Biochemist: The target is a carrier domain-containing protein from Eubacteriales: MELKDLIKVIERFIPDYRNSVTDETLLTDLGLSSLDMMILICEIEKIYKIDIDLTMLKNIKTVKDFYAAVIQ

The starting nanobody, numbered sequentially along its chain, is: QVQLVESGGGLVQAGGSLRLSCAASERNFDDLVMGWFRQAPGKEREFVAAIVIRKDFTDYADSVKGRFTISRDNNKNTISLQMNSLKPEDTAVYYCAAGSLRAGATREGYYDHWGQGTQVTVSS

Predicted structure:
């Protein structure tokens, strides 16, 4: 999975988001609740058949940070 | 197609406890977001609790936090709602619901599949 693939998953997950999603986008700017974030994580795990370690997500701020945690 | 069957409703005195269960007919139980909603007479159906099955991640309406606990049993493809410290305002028909992985799981429209409901009545 490449960063551009993750960005497309995020954009599909939140189709009403009006700005472009980039590697510098703050996750807090996406308007996702903690519940929504967990659902997004599960969607990624299902699509790519991986298990994401939730402890790697504690201090992430940007989409780039999120990608780094996903691919660990 | 997912089918949902609730059980465990009934009459209970204020301060009492009740446990609801919901069995799901789904091979990919881990891929579900499941929840409980309730509807009191004359009111709109409201969110109670949700669980993201794959991660055992839960969320609750403020009105039930600390009193209600949603849980899963992956071996039986069921979720449960443990309801403690029940109040007369908890009286409602409780519905089990299931949806796919997308944003918005606290909203009624998120869920594609619904049970028929089970009545919970809390007497004063």
């Amino acid at each position: 999975m490449e960063l551009k693939d993750l960005i497309k998953v995020i954009e599909r997950f939140i189709p009403d988001y009006r700005n472009s999603v980039t590697d510098e986008t703050l996750l807090t700017d996406l308007g996702l609740s903690s519940l929504d974030m967990m659902i997004l994580i599960c969607e990624i795990e299902k699509i790519y058949k991986i298990d994401i370690d939730l402890t790697m997500l504690k201090n992430i701020k940007t989409v780039k940070d999120f990608y780094a945690a996903v691919i660990q | 197609q997912v089918q949902l069957v609730e059980s465990g409703g009934g009459l209970v005195q204020a301060g009492g406890s009740l446990r609801l269960s919901c069995a799901a007919s789904e091979r990919n139980f881990d891929d579900l977001v499941m929840g409980w909603f309730r509807q009191a007479p004359g009111k709109e159906r409201e969110f109670v609790a949700a669980i993201v099955i794959r991660k055992d991640f839960t969320d609750y309406a403020d009105s039930v936090k600390g009193r209600f606990t949603i849980s899963r049993d992956n071996n039986k493809n069921t979720i449960s709602l443990q309801m403690n410290s029940l109040k007369p305002e908890d009286t409602a028909v409780y519905y089990c619901a299931a949806g796919s992985l997308r944003a918005g799981a606290t909203r009624e429209g998120y869920y594609d599949h619904w049970g028929q409901g089970t009545q919970v009545t809390v007497s004063s």

Structural biologist: Every structure and binding outcome here comes from prediction, not measurement.

Biochemist: The first step is K55W in CDR2. The lysine lies against the target's M38, C42 and L54 and forms a salt bridge with E45. Would ordering it give me a better binder?

Structural biologist: No, an equivalent one is predicted. The tryptophan keeps those neighbours, adds I41 and hydrogen-bonds to the M38 backbone. Broader packing may just offset the lost salt bridge.

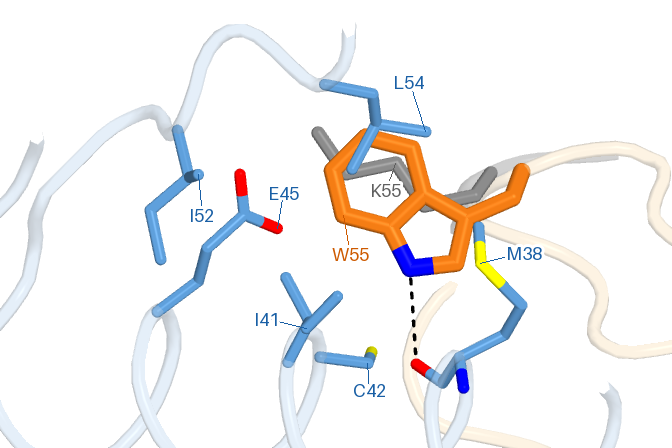
K55W beside the target's M38, C42, E45 and L54, with the old side chain gray, the new one orange and target residues blue. Throughout, dashed lines are the polar contacts of just the one model drawn; some don't hold up in repeat predictions, and the text doesn't count them.

Biochemist: Next come F57Q, D59N and T106S. F57 covers the target's S34, L35 and M38, D59 rests on L35, and T106 grazes it. Does binding improve over the baseline?

Structural biologist: No, predicted binding declines sharply, and the nanobody cannot be placed reliably. Losing an aromatic ring over hydrophobic residues is a plausible cause, but the three effects can't be separated.

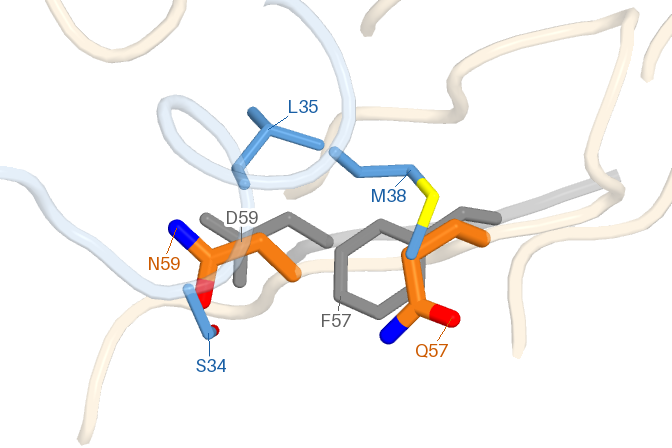
F57Q and D59N near the target's S34, L35 and M38.

Biochemist: A50 in CDR2 only brushes the target's L35. Is A50H a weaker or stronger partner?

Structural biologist: Weaker, in the model. The histidine reaches L35, but the pose shifts: the binder's F57 and D59 lose L35, and V52 loses the target's I39. There seems to be little room for the ring.

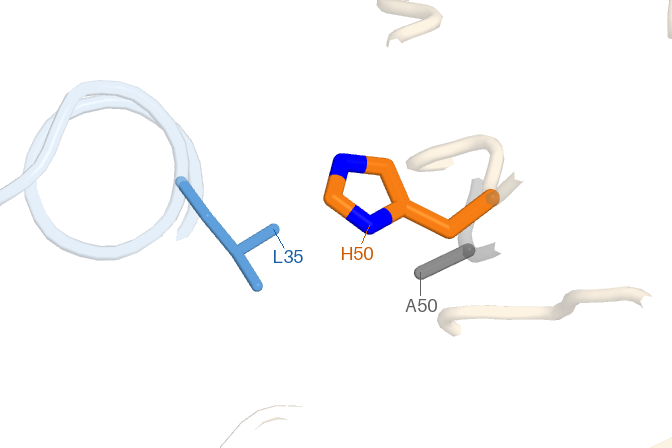
A50H next to the target's L35.

Biochemist: F57R alone replaces the ring over the target's S34, L35 and M38. Summarise the consequence.

Structural biologist: Reduced predicted binding. Arginine retains only M38, and the target's L35 trades the binder's A105 for V52. A flexible, charged side chain probably covers this greasy patch poorly.

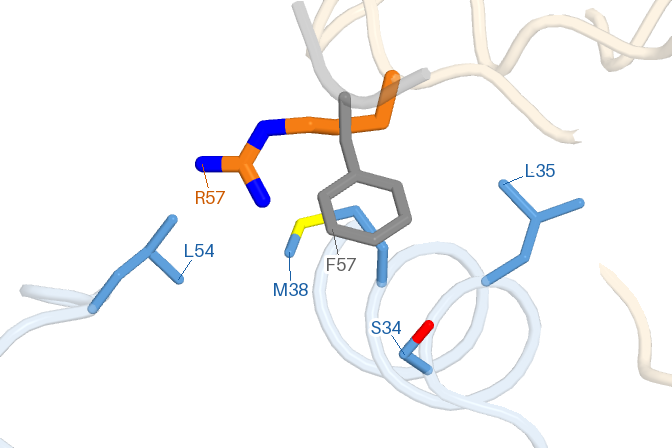
F57R with the target's S34, L35 and M38.

Biochemist: Now K55Y, with S100G and A103K in CDR3. K55 pairs with the target's E45 beside M38, C42 and L54, S100 has no lasting contact, and A103 touches the target's F13. Would this be a better binder to order?

Structural biologist: Yes, it is predicted to be better, and all three mutations enter the baseline. Y55 packs against the target's M38, I41, C42, E45 and L54 and hydrogen-bonds to E45. K103 extends across the target's F13, I14, L32 and D36, while G100 stays out of contact. Either larger side chain could help, but this step isolates neither.

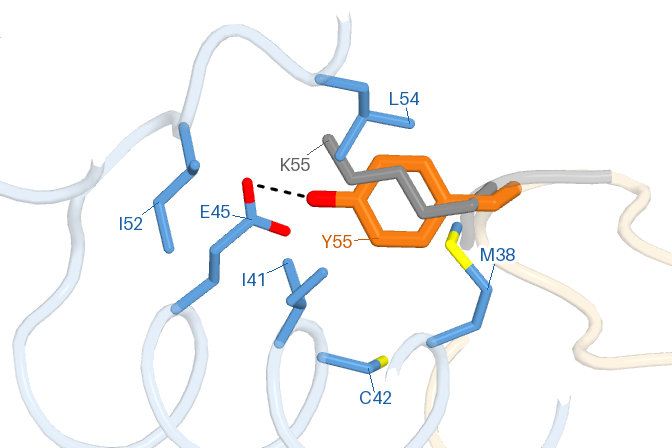
K55Y among the target's M38, I41, C42, E45 and L54.

Biochemist: F57M puts another hydrophobic residue where the ring meets the target's S34, L35 and M38. Is binding improved against the new baseline?

Structural biologist: No, it is expected to decline. Methionine touches the same three residues, so the contacts alone don't explain it. A flat, rigid ring may simply fit better.

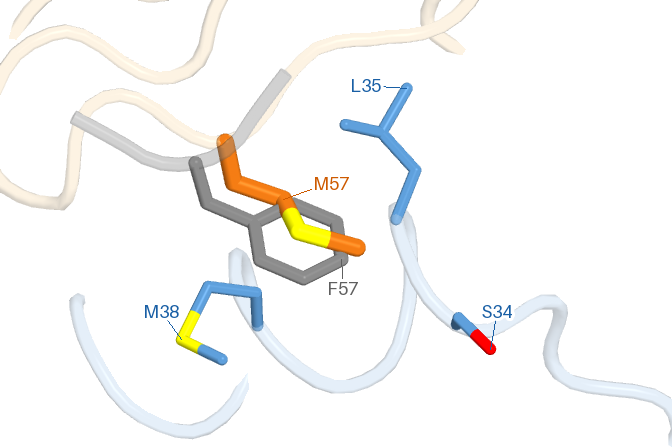
F57M against the target's S34, L35 and M38.

Biochemist: Take L101W, K103I and T106M in CDR3. L101 sits on the target's I39, C42 and E43, K103 spans F13, I14, L32 and D36, and T106 skims L35. Weaker or stronger?

Structural biologist: Much weaker, the prediction says. W101 swaps the target's E43 for K46, I103 keeps only F13, and M106 remains peripheral. The binder's D31, V52 and Y55 also lose packing. Lost reach at 103 may contribute, though the blame could be shared.

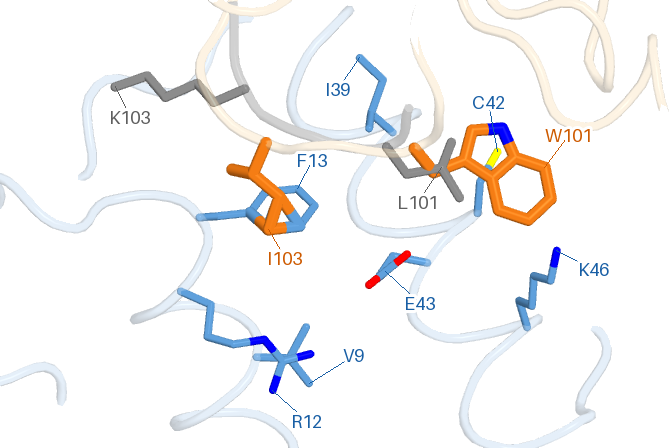
K103I and L101W near the target's F13, I39, C42, E43 and K46.

Biochemist: What is the consequence of R102Y, K103G and Y110R? K103 has that same broad footprint, whereas R102 lightly touches the target's F13 and I39, and Y110 just I39.

Structural biologist: Greatly reduced binding in the model. Y102 stays marginal, R110 finds no stable partner, and G103 hardly meets the target's F13 and D36. Removing the lysine is the obvious suspect, but it is one change of three.

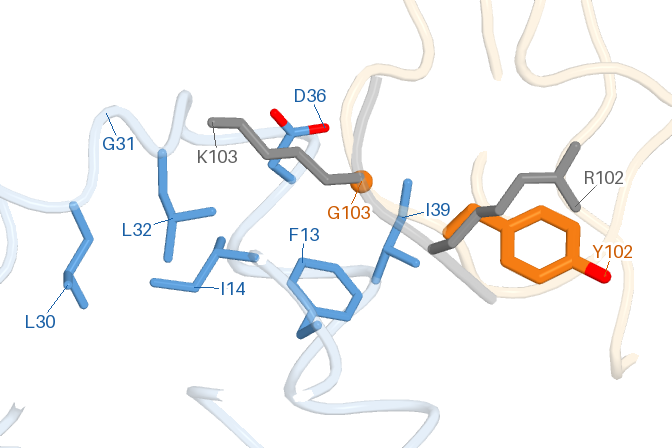
K103G and R102Y by the target's F13, I14, L32, D36 and I39.

Biochemist: K103L changes only that lysine, on the target's F13, I14, L32 and D36. Would ordering it get me a better binder?

Structural biologist: No, a far worse one is predicted. Leucine loses I14 but keeps the other three, so hydrophobic bulk seems insufficient. Lysine's length probably matters, and perhaps its positive charge near the acidic D36, although no salt bridge is modelled.

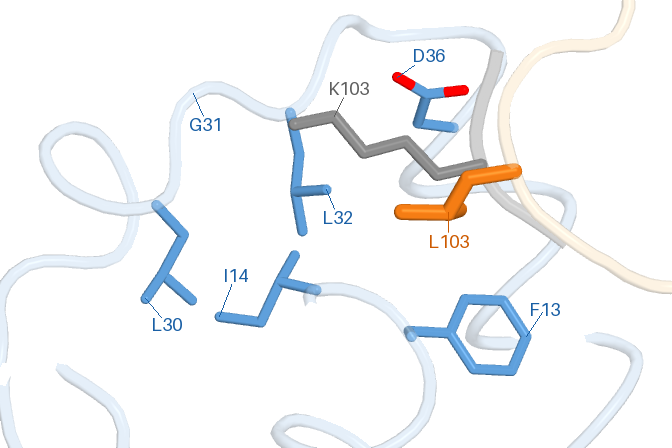
K103L with the target's F13, I14, L32 and D36.

Biochemist: V33 in CDR1 rests on the target's I39. Does V33K improve on the baseline?

Structural biologist: No, computed binding falls steeply, and no dependable binding arrangement emerges. I infer that a long, charged residue is hard to accommodate where a small hydrophobic one meets isoleucine.

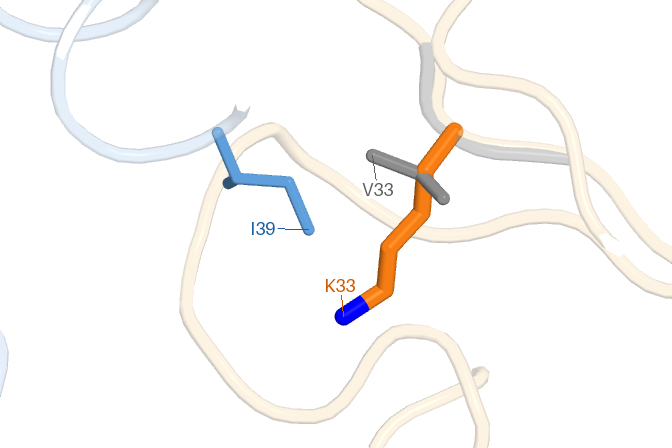
V33K laid onto the earlier design's pose, beside the target's I39.

Biochemist: Consider F57W, L101R and A105Y. F57 covers the target's S34, L35 and M38, L101 meets I39, C42 and E43, and A105 touches L35. Is that a weaker or stronger partner?

Structural biologist: Apparently neither, by prediction, so the baseline stays. W57 keeps the target's L35 and M38 and hydrogen-bonds to S34. Y105 hydrogen-bonds to the target's S33 and packs against L35, D36 and I39. R101 forms a salt bridge with E43, but leaves I39 and C42 and approaches the like-charged K46. The binder's K103 gains hydrogen bonds while G104 loses its bond to D36. These gains and losses may cancel.

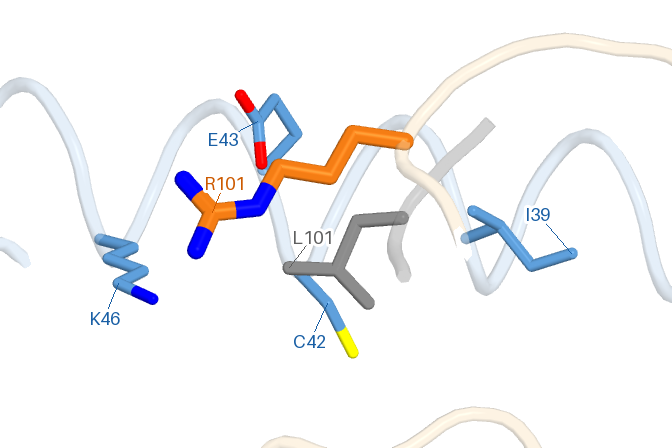
L101R near the target's I39, C42, E43 and K46.

Biochemist: In the baseline, R54 of CDR2 leans on the target's C42. Sum up what R54W does.

Structural biologist: Predicted binding is essentially unaltered, and the arginine stays. Tryptophan keeps C42, adds the target's K46 and hydrogen-bonds to E45. Both side chains can offer packing and a polar group here, which may explain the tie.

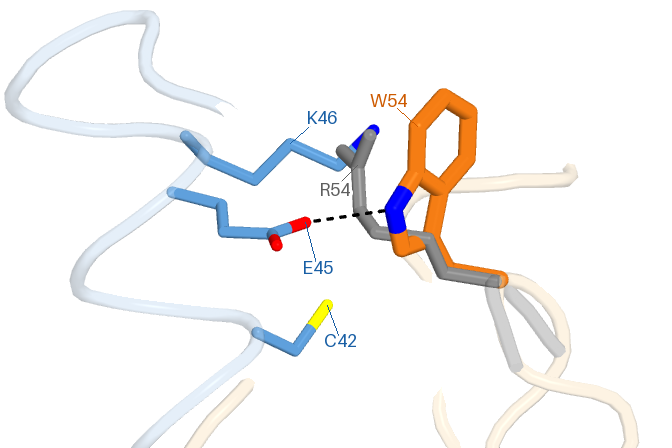
R54W beside the target's C42, E45 and K46.

Biochemist: Next are L101P, R102Y and G104A. L101 lies on the target's I39, C42 and E43, R102 brushes F13 and I39, and the G104 backbone hydrogen-bonds to D36. Would I be ordering a better binder?

Structural biologist: No, a much worse one in the model. All three new residues make only glancing contact, that hydrogen bond disappears, and the binder's D31, V52 and R54 lose packing. Adding proline and removing glycine could both distort the loop, but neither is isolated.

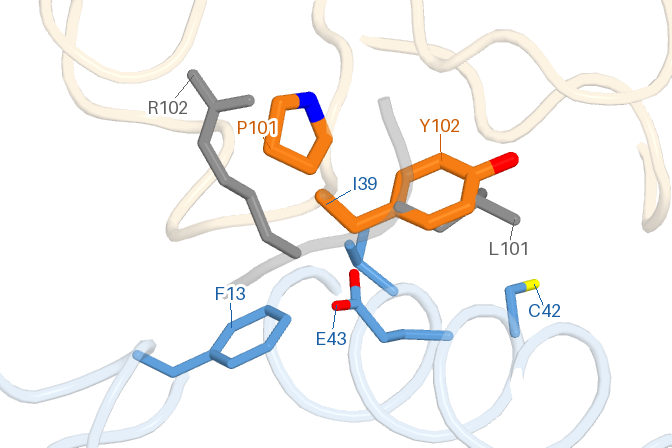
L101P and R102Y near the target's F13, I39, C42 and E43, with the old binder laid onto the new pose.

Biochemist: F57Y adds a hydroxyl to the ring over the target's S34, L35 and M38. Is binding improved relative to the baseline?

Structural biologist: Yes, predicted binding improves, and Y57 is carried forward. The ring keeps the same three partners with no new hydrogen bond, so the contacts don't account for the gain. The hydroxyl may suit a partly exposed edge.

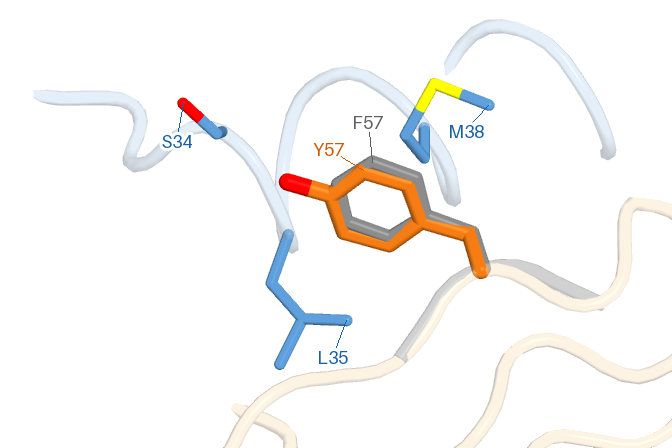
F57Y over the target's S34, L35 and M38.

Biochemist: L101Y alone replaces the leucine on the target's I39, C42 and E43. Weaker or stronger?

Structural biologist: Stronger, the model suggests, so Y101 joins the baseline. It keeps all three and adds the target's K46. Elsewhere the binder's V52 gains M38 and Y55 loses I41. Tyrosine seems to span both the hydrophobic and charged parts of this helix, whereas tryptophan, arginine and proline, each tried alongside other mutations, gave up some of leucine's contacts.

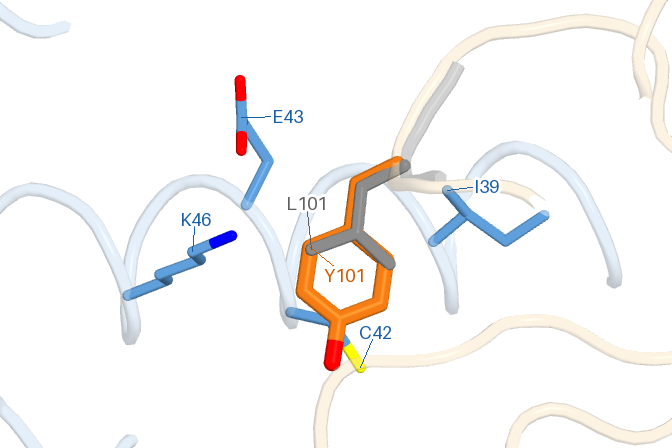
L101Y along the target's I39, C42, E43 and K46.

Biochemist: Y57N replaces the tyrosine covering the target's S34, L35 and M38. What is the consequence?

Structural biologist: Strongly reduced predicted binding. Asparagine holds only M38, the binder's A105 loses L35, and V52 moves from M38 to L35. A short polar side chain probably leaves the patch underfilled, consistent with a preference for rings here.

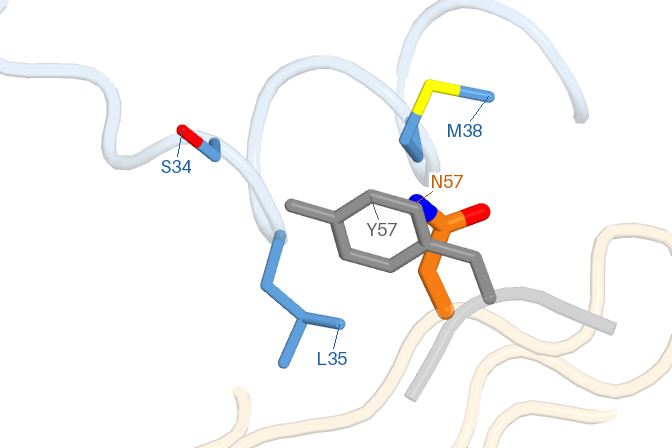
Y57N with the target's S34, L35 and M38.

Biochemist: Which design is best overall?

Structural biologist: The one with K55Y, F57Y, S100G, L101Y and A103K. It has a confidently modelled interface and is predicted to bind far better than the start: QVQLVESGGGLVQAGGSLRLSCAASERNFDDLVMGWFRQAPGKEREFVAAIVIRYDYTDYADSVKGRFTISRDNNKNTISLQMNSLKPEDTAVYYCAAGGYRKGATREGYYDHWGQGTQVTVSS

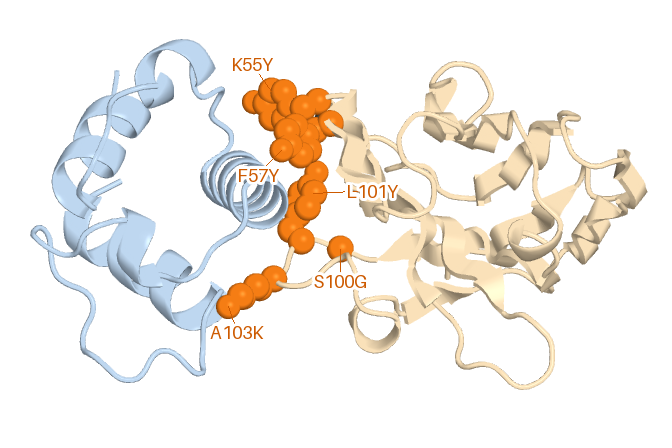
The whole final complex, with the target pale blue, the binder pale orange and side chains that differ from the start as orange spheres.

Biochemist: So what does this target want from a binder?

Structural biologist: The predictions favor aromatic cover along the target's helical surface from S34 to K46. That means tyrosine at binder position 57 over L35 and M38, and at 101 across I39, C42, E43 and K46. Tyrosine at 55 packs nearby and hydrogen-bonds to the target's E45, though its benefit is never isolated. At 103 they favor lysine, reaching the target's F13, L32 and D36, with the neighbouring G104 backbone bonded to D36.

Around these, the binder's small hydrophobic V33 and V52 meet the target's I39, and A105 and D59 flank L35. R54 forms salt bridges with the target's E45 and D51, though tryptophan is predicted to serve about equally well.

The predictions argue against non-aromatic residues at 57, leucine at 103, lysine at 33 and histidine at 50. Shorter residues at 103, proline at 101 and alanine at 104 also look risky, on the weaker evidence of combined mutations.